Target, the bacterial ATP-dependent Clp protease adapter protein ClpS: MPAPHTDTTRQQDRLEQHTPPPKQYGVFLINDDYTPMDFVVGILQDIFRLPEERAVAVMLQVHHEGKGLCGIYQKDIAETKSHQVHSRAKQAGHPLLSTVEEV

Starting binder, a nanobody (VHH): EVQLVESGGGVVQPGGSLRLSCAASGFTDNILFMSWVRQAPGKGPEWVSSIRLKKGEAMYADSVKGRFTISRDNSKNTLYLQMNSLRPEDTALYYCAKDVRRGGPIPRSSQGTLVTVSS

Computed backbone of the complex, before any changes:
């Protein structure tokens, strides 16, 4: 990775030339036959900050398509949010699974 | 606390129709979905249909799609299930619930209503 220069090159130029942009990761919820629909909507609102209408739409996508995208984040944040999903689901007694996939 | 009372079950021949009702009383604020679940003798619970209370969007299990219609009368706090083209496989105890699970445990706060489809 090239080192920064002393020639007053703008931050944008250095990022474009020497530092690739951070990779982004999607956090998905995976359908199961046990987790309540209301719980999934709550997860989407609380952890992923989705407004109610978007949270319901994602929950329906999970239900009909088998998985649904909750949000896109840098890797550390995506992994943290996935861990929060699993922790909340375990505490409530639900098998809800999330995955983190590079997008 | 929500209290739920189901009615409208009975004995019907294959191809027949029934309409089930679920009267709700108590707090219904903050409930996003109401659902019908059924349990056939010797089997686990099976999710049948759900309705989003705010906008009336309906969802159905594949086994009942096109034959059953869920609806709600908000002025009466009543949930309905119109069941058409009934089959022997639809024989079950039907109950309504606010805490919806596809295939999960039965959230029994009521007795349910029995539907028997036989010749």

The site on ClpS combines an acidic loop, N31 to P36, with a helical surface where hydrophobic M37, V41, V56, M59 and L60 lie alongside acidic D38, E52 and E53. Numbering runs sequentially along each chain and follows no antibody scheme. All structures and binding outcomes here are computed predictions, not measurements. Each variant is built on the incumbent, the best design so far, and compared with it.

## Variant 1: position 105

The binder is altered by P to A at position 105, and its predicted grip stays about the same. Neither residue makes steady contact with the target, which may explain the indifference. The starting design remains the incumbent.

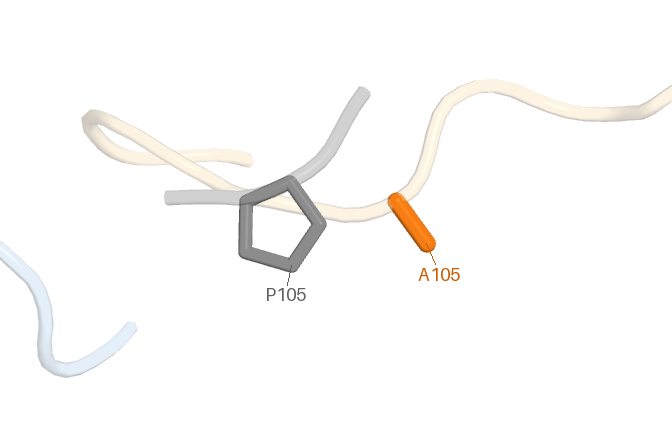
P to A at position 105, with the old side chain gray and the new orange; target residues, otherwise blue, are too distant to appear. The close-ups each come from a single predicted structure, whose polar contacts are dashed; the text follows the consensus of the predictions, so the two can differ.

## Variant 2: position 33

On this prediction, F to S at position 33 would make binding far weaker. F33 rests against target M37, V41 and M59, and the variant has no reliable pose. Small, polar serine probably cannot cover this hydrophobic patch.

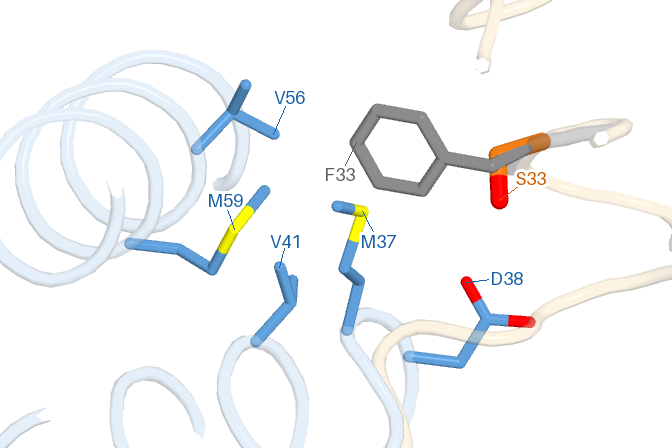
F to S at position 33, with target M37, V41 and M59.

## Variant 3: positions 32, 99 and 102

Engineered into the incumbent, L to R at position 32, D to E at 99 and R to F at 102 greatly loosen predicted binding. The original residues touch target V41, P36 and D33, respectively. The variant cannot be placed confidently, and no one substitution can be blamed.

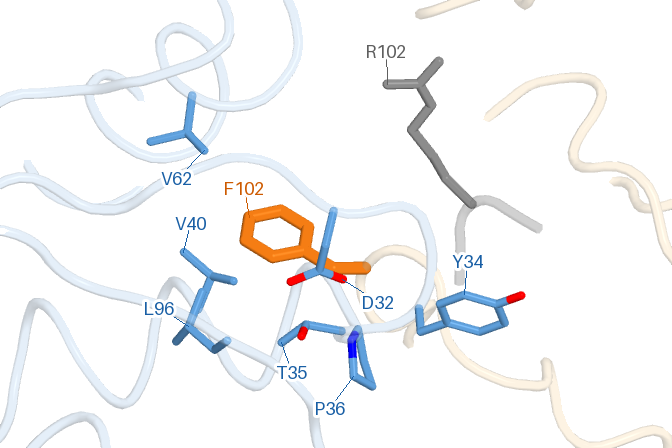
R to F at position 102, with target D32, Y34, T35 and P36.

## Variant 4: positions 52, 55 and 102

The binder takes R to Y at position 52, K to G at 55 and R to G at 102, and its predicted grip tightens greatly. Y52 replaces salt bridges to target E52 and E53 with a hydrogen bond to E52, and still lies against target V56. G55 gives up a salt bridge to target E53, while G102 loses a backbone hydrogen bond to target D33 and only grazes the loop.

Tyrosine may suit a spot that is part hydrophobic and part polar, though its contribution is not isolated. All three substitutions carry forward.

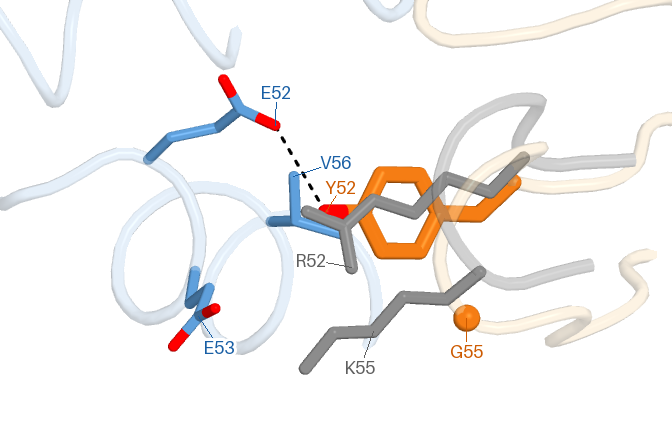
R to Y at position 52 and K to G at 55, with target E52, E53 and V56.

## Variant 5: position 106

As modelled, I to F at position 106 would make binding weaker. Neither side chain holds a contact with the target, so the contacts do not explain the loss. The incumbent stands.

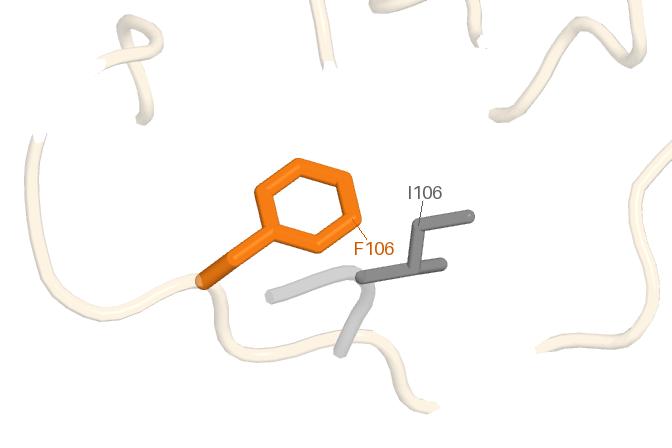
I to F at position 106, with no target residue near enough to draw.

## Variant 6: positions 32 and 99

Introduced together, L to V at position 32 and D to K at 99 sharply loosen predicted binding. In the incumbent, L32 touches target V41 and D99 hydrogen-bonds to the backbone of target D38. The variant finds no dependable pose. Lysine complements the charge of target D38 but may forfeit that bond, and the shorter valine could also contribute.

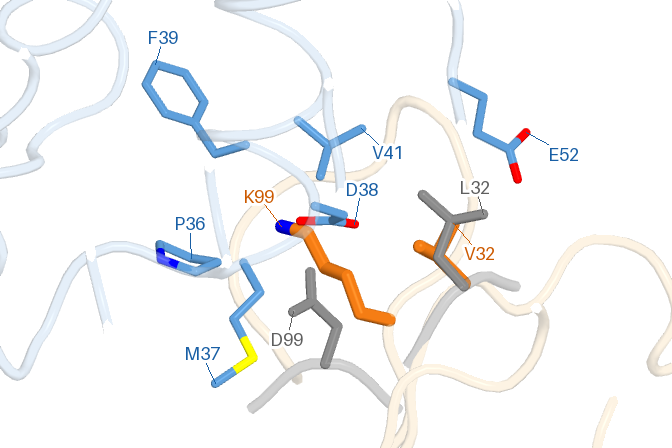
D to K at position 99 and L to V at 32, with target M37, D38 and V41.

## Variant 7: positions 32, 101 and 102

The binder receives L to E at position 32, R to F at 101 and G to I at 102, and its computed grip becomes far looser. R101 lies along the target loop, making a salt bridge to D33 and a hydrogen bond to the D32 backbone. A phenylalanine side chain can do neither, but with three changes and an uncertain pose, the cause stays open.

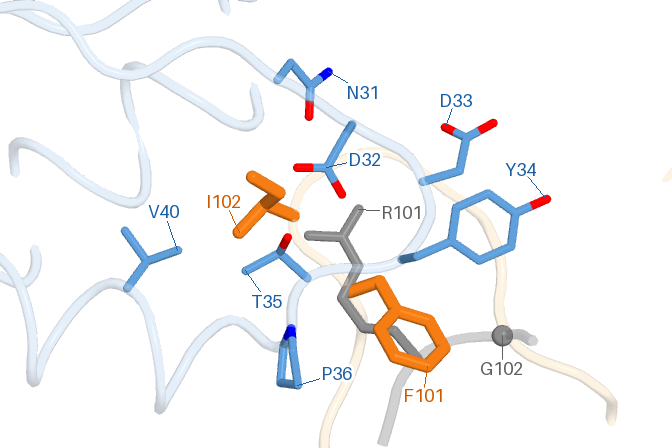
R to F at position 101 and G to I at 102, with target N31 to P36.

## Variant 8: positions 29 and 102

On this prediction, D to S at position 29 and G to R at 102 would make binding stronger. Where glycine only brushes the loop, the restored R102 forms a salt bridge with target D33, and binder G103 gains a backbone hydrogen bond to the same residue. Binder W47 loses its contacts with target M37 and H63.

Position 29 has no steady contact either way, so arginine is the likelier, though unproven, cause. Both substitutions carry forward.

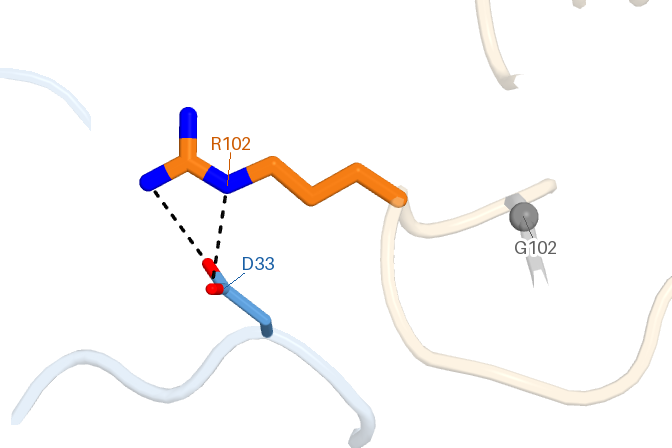
G to R at position 102, with target D33.

## Variant 9: positions 32 and 101

Built into the incumbent, L to F at position 32 and R to F at 101 greatly loosen modelled binding. F32 reaches target D38 and E52 as well as V41. F101 sits against target Y34 and P36 but lacks arginine's hydrogen bonds to N31, D32 and T35. The added packing apparently cannot replace that polar network.

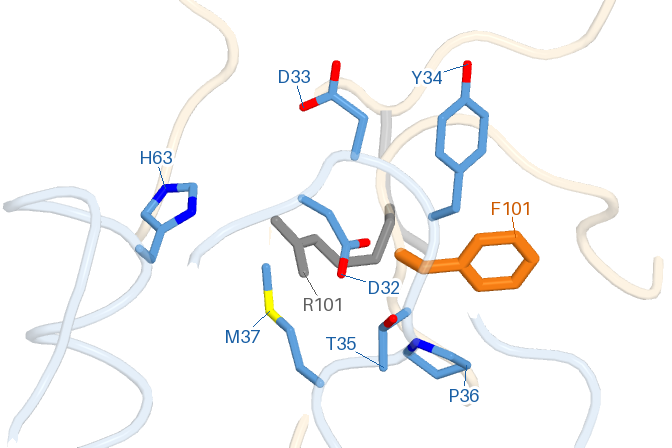
R to F at position 101, with target D32 to M37.

## Variant 10: positions 32 and 101

The binder is altered by L to K at position 32 and R to D at 101, leaving its predicted grip far looser. K32 trades contact with target V41 for a salt bridge to D38, while D101 touches only target P36. Besides losing the hydrogen bonds, aspartate probably brings an unwelcome charge to the acidic loop.

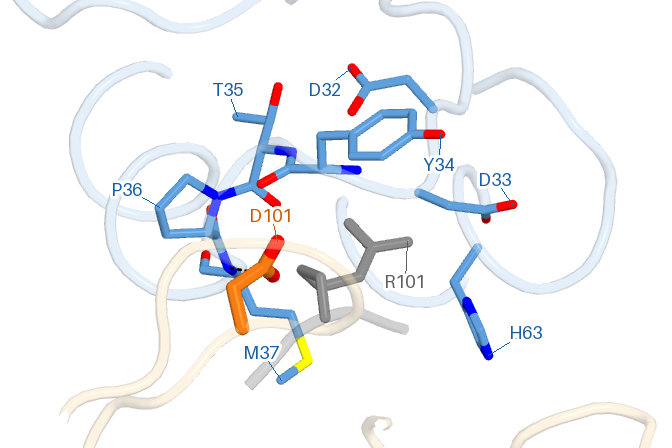
R to D at position 101, with target D32 to M37.

## Variant 11: position 102

By the computation, R to Y at position 102 would make binding far weaker. Y102 makes no lasting contact, and target D33 loses both the salt bridge and its backbone bond to binder G103. This lone substitution suggests that arginine helps hold the binder's loop against the target's.

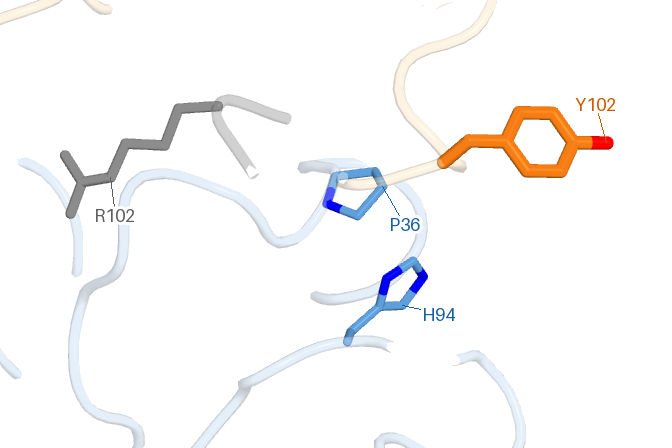
R to Y at position 102, with target P36 and H94.

## Variant 12: positions 33 and 52

Placed in the incumbent, F to N at position 33 and Y to H at 52 severely weaken predicted binding. Both original rings lean on target V56, and F33 also covers the patch around target M37 and V41. No trustworthy pose emerges, plausibly because the smaller, more polar pair leaves that surface uncovered.

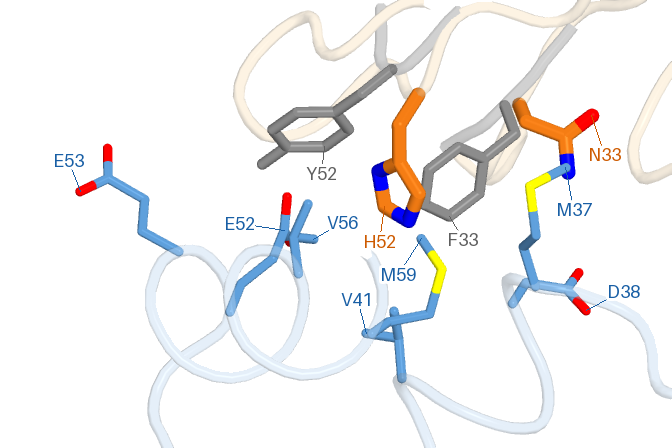
F to N at position 33 and Y to H at 52, with target M37, V41, E52 and V56.

## Variant 13: positions 52 and 104

The binder takes Y to R at position 52 and G to M at 104, and its modelled grip loosens greatly. R52 regains salt bridges to target E52 and E53, but binder F33 loses target V56. M104 lacks glycine's backbone hydrogen bond to target D33. Either substitution could be responsible, and the extra salt bridges do not rescue the pair.

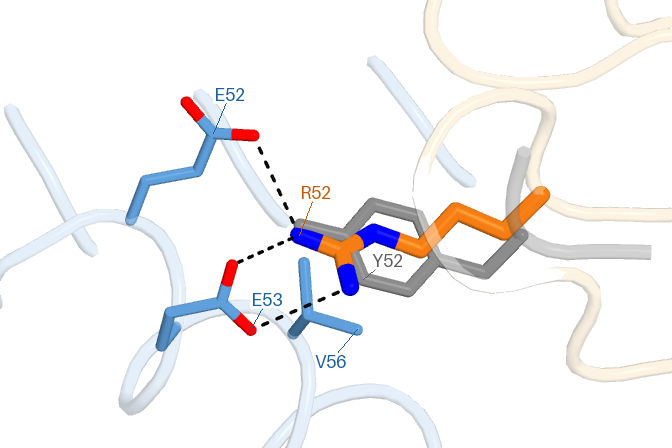
Y to R at position 52, with target E52, E53 and V56.

## Variant 14: positions 57 and 101

On this prediction, E to I at position 57 and R to N at 101 would make binding far weaker. Position 57 touches target L60 either way. N101 keeps the hydrogen bond to target T35 but loses those to N31 and D32, suggesting that asparagine is too short to span the loop.

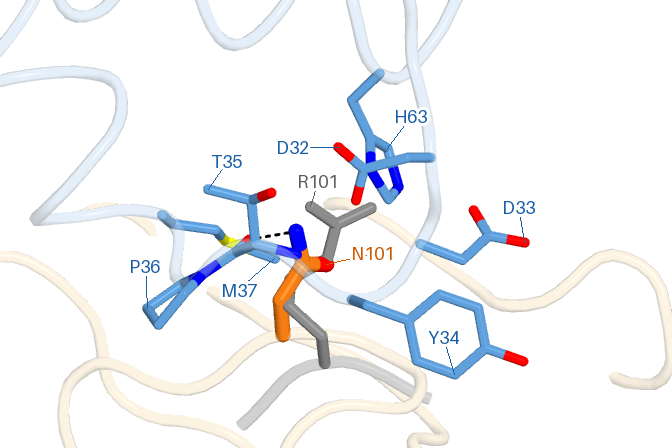
R to N at position 101, with target D32 to M37.

## Variant 15: position 106

Engineered into the present incumbent, I to F at position 106 tightens predicted binding and carries forward. The position still has no steady target contact. Packing against target E52 passes from binder K54 to Y52, which does not clearly explain the gain. The same substitution hurts in variant 5, so its effect appears to depend on the intervening changes at positions 29 and 102.

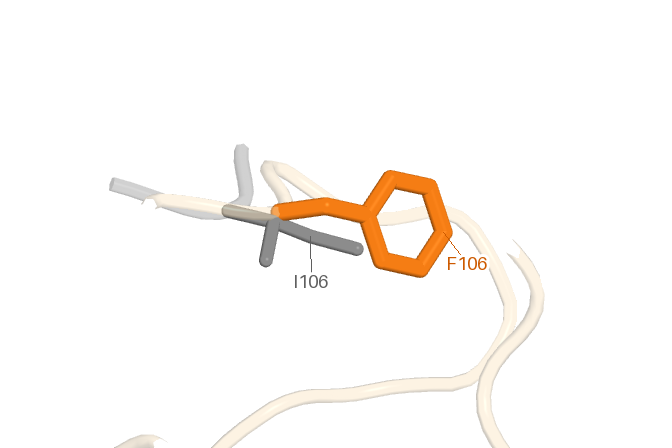
I to F at position 106, with no target residue in drawing range.

## Variant 16: positions 57 and 101

The binder receives E to M at position 57 and R to W at 101, and its expected grip becomes far looser. Methionine removes a negative charge near target E53, yet the variant has no reliable pose. Bulky, neutral tryptophan probably cannot reproduce arginine's hydrogen bonds along the target loop.

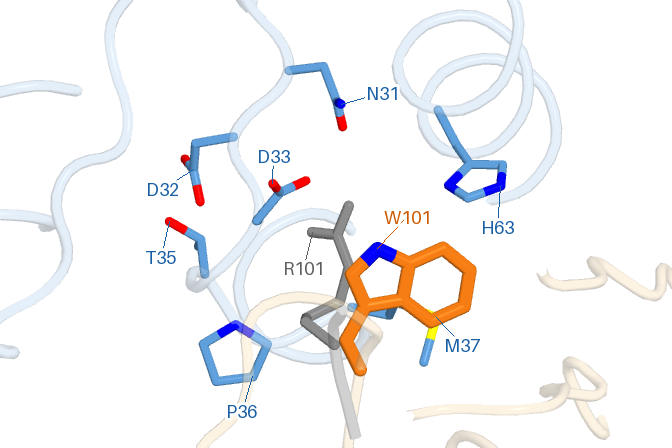
R to W at position 101, with target N31, D32, D33 and T35.

## Variant 17: positions 33, 99 and 104

As modelled, F to L at position 33, D to H at 99 and G to N at 104 would make binding far weaker. The substitutions remove the ring on the hydrophobic patch, the aspartate bonded to the backbone of target M37 and D38, and a glycine that skims the loop. The pose is uncertain and their effects cannot be separated.

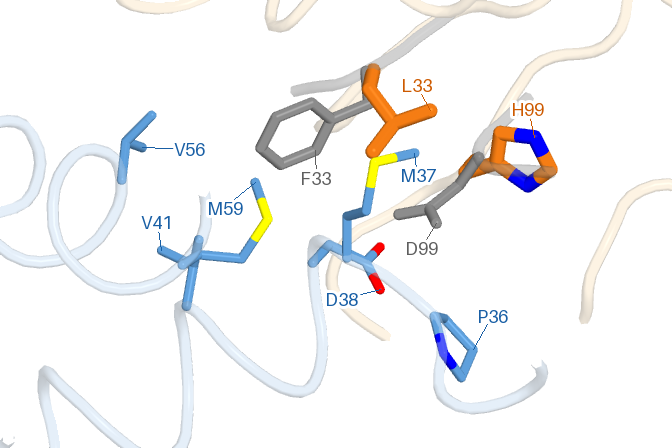
D to H at position 99 and F to L at 33, with target P36, M37, D38 and V41.

## Variant 18: positions 33, 50 and 103

Introduced together, F to S at position 33, S to E at 50 and G to K at 103 sharply loosen predicted binding. Small S50 touches target M37 and G103 bonds to the backbone of target D33, so larger residues may crowd both spots. The variant cannot be placed reliably, as with serine at 33 alone in variant 2.

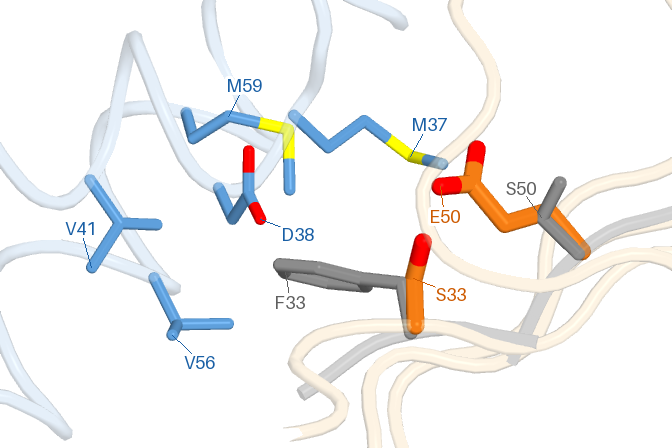
F to S at position 33 and S to E at 50, with target M37, V41 and M59.

## Variant 19: position 54

The binder is altered by K to N at position 54, and its predicted grip loosens greatly. The salt bridge to target E52 disappears, N54 merely brushes target L60, and binder S50 loses contact with target M37. Lysine's reach and charge seem to matter at this acidic edge.

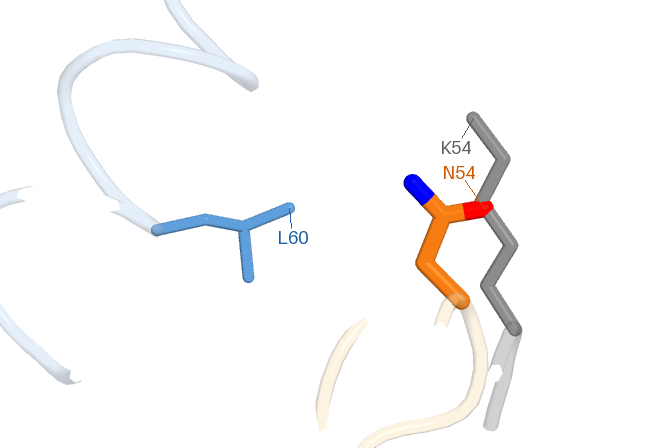
K to N at position 54, with target L60.

## The best design

Variant 15 is the best overall, with far stronger predicted binding than the start. It carries D to S at position 29, R to Y at 52, K to G at 55 and I to F at 106.

Its sequence: EVQLVESGGGVVQPGGSLRLSCAASGFTSNILFMSWVRQAPGKGPEWVSSIYLKGGEAMYADSVKGRFTISRDNSKNTLYLQMNSLRPEDTALYYCAKDVRRGGPFPRSSQGTLVTVSS

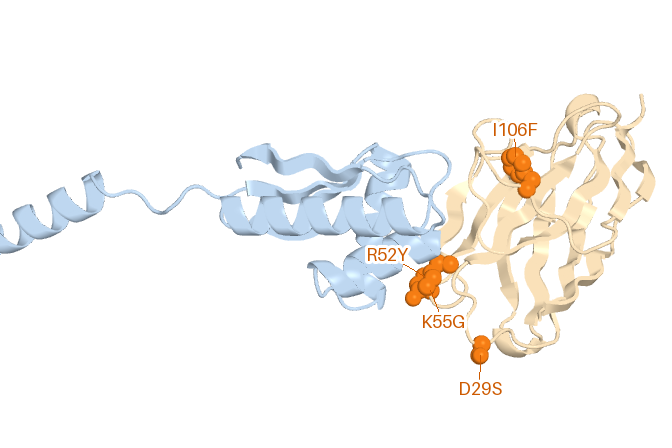
The whole final complex, with the target pale blue, the binder pale orange and side chains that differ from the start as orange spheres.

## What ClpS wants from a binder

At the target's acidic loop, the predictions favor long, positive side chains: binder R101 for hydrogen bonds to target N31, D32 and T35, and binder R102 for a salt bridge to target D33. On the helices, they favor aromatic F33 over target M37, V41, V56 and M59, supported by binder L32 and M59. Binder D99 bonds to the backbone of target M37 and D38 despite the nearby like charge, while binder Y52 and K54 meet target E52 with a hydrogen bond and a salt bridge.

The predictions argue against serine at 33, tyrosine at 102 and asparagine at 54, each tested alone. Every variant replacing binder L32, D99, R101, G103 or G104 also fares far worse, though always with other substitutions present. More salt bridges do not by themselves improve predicted binding, and a position without target contact, such as 106, is best judged in the design that will carry it.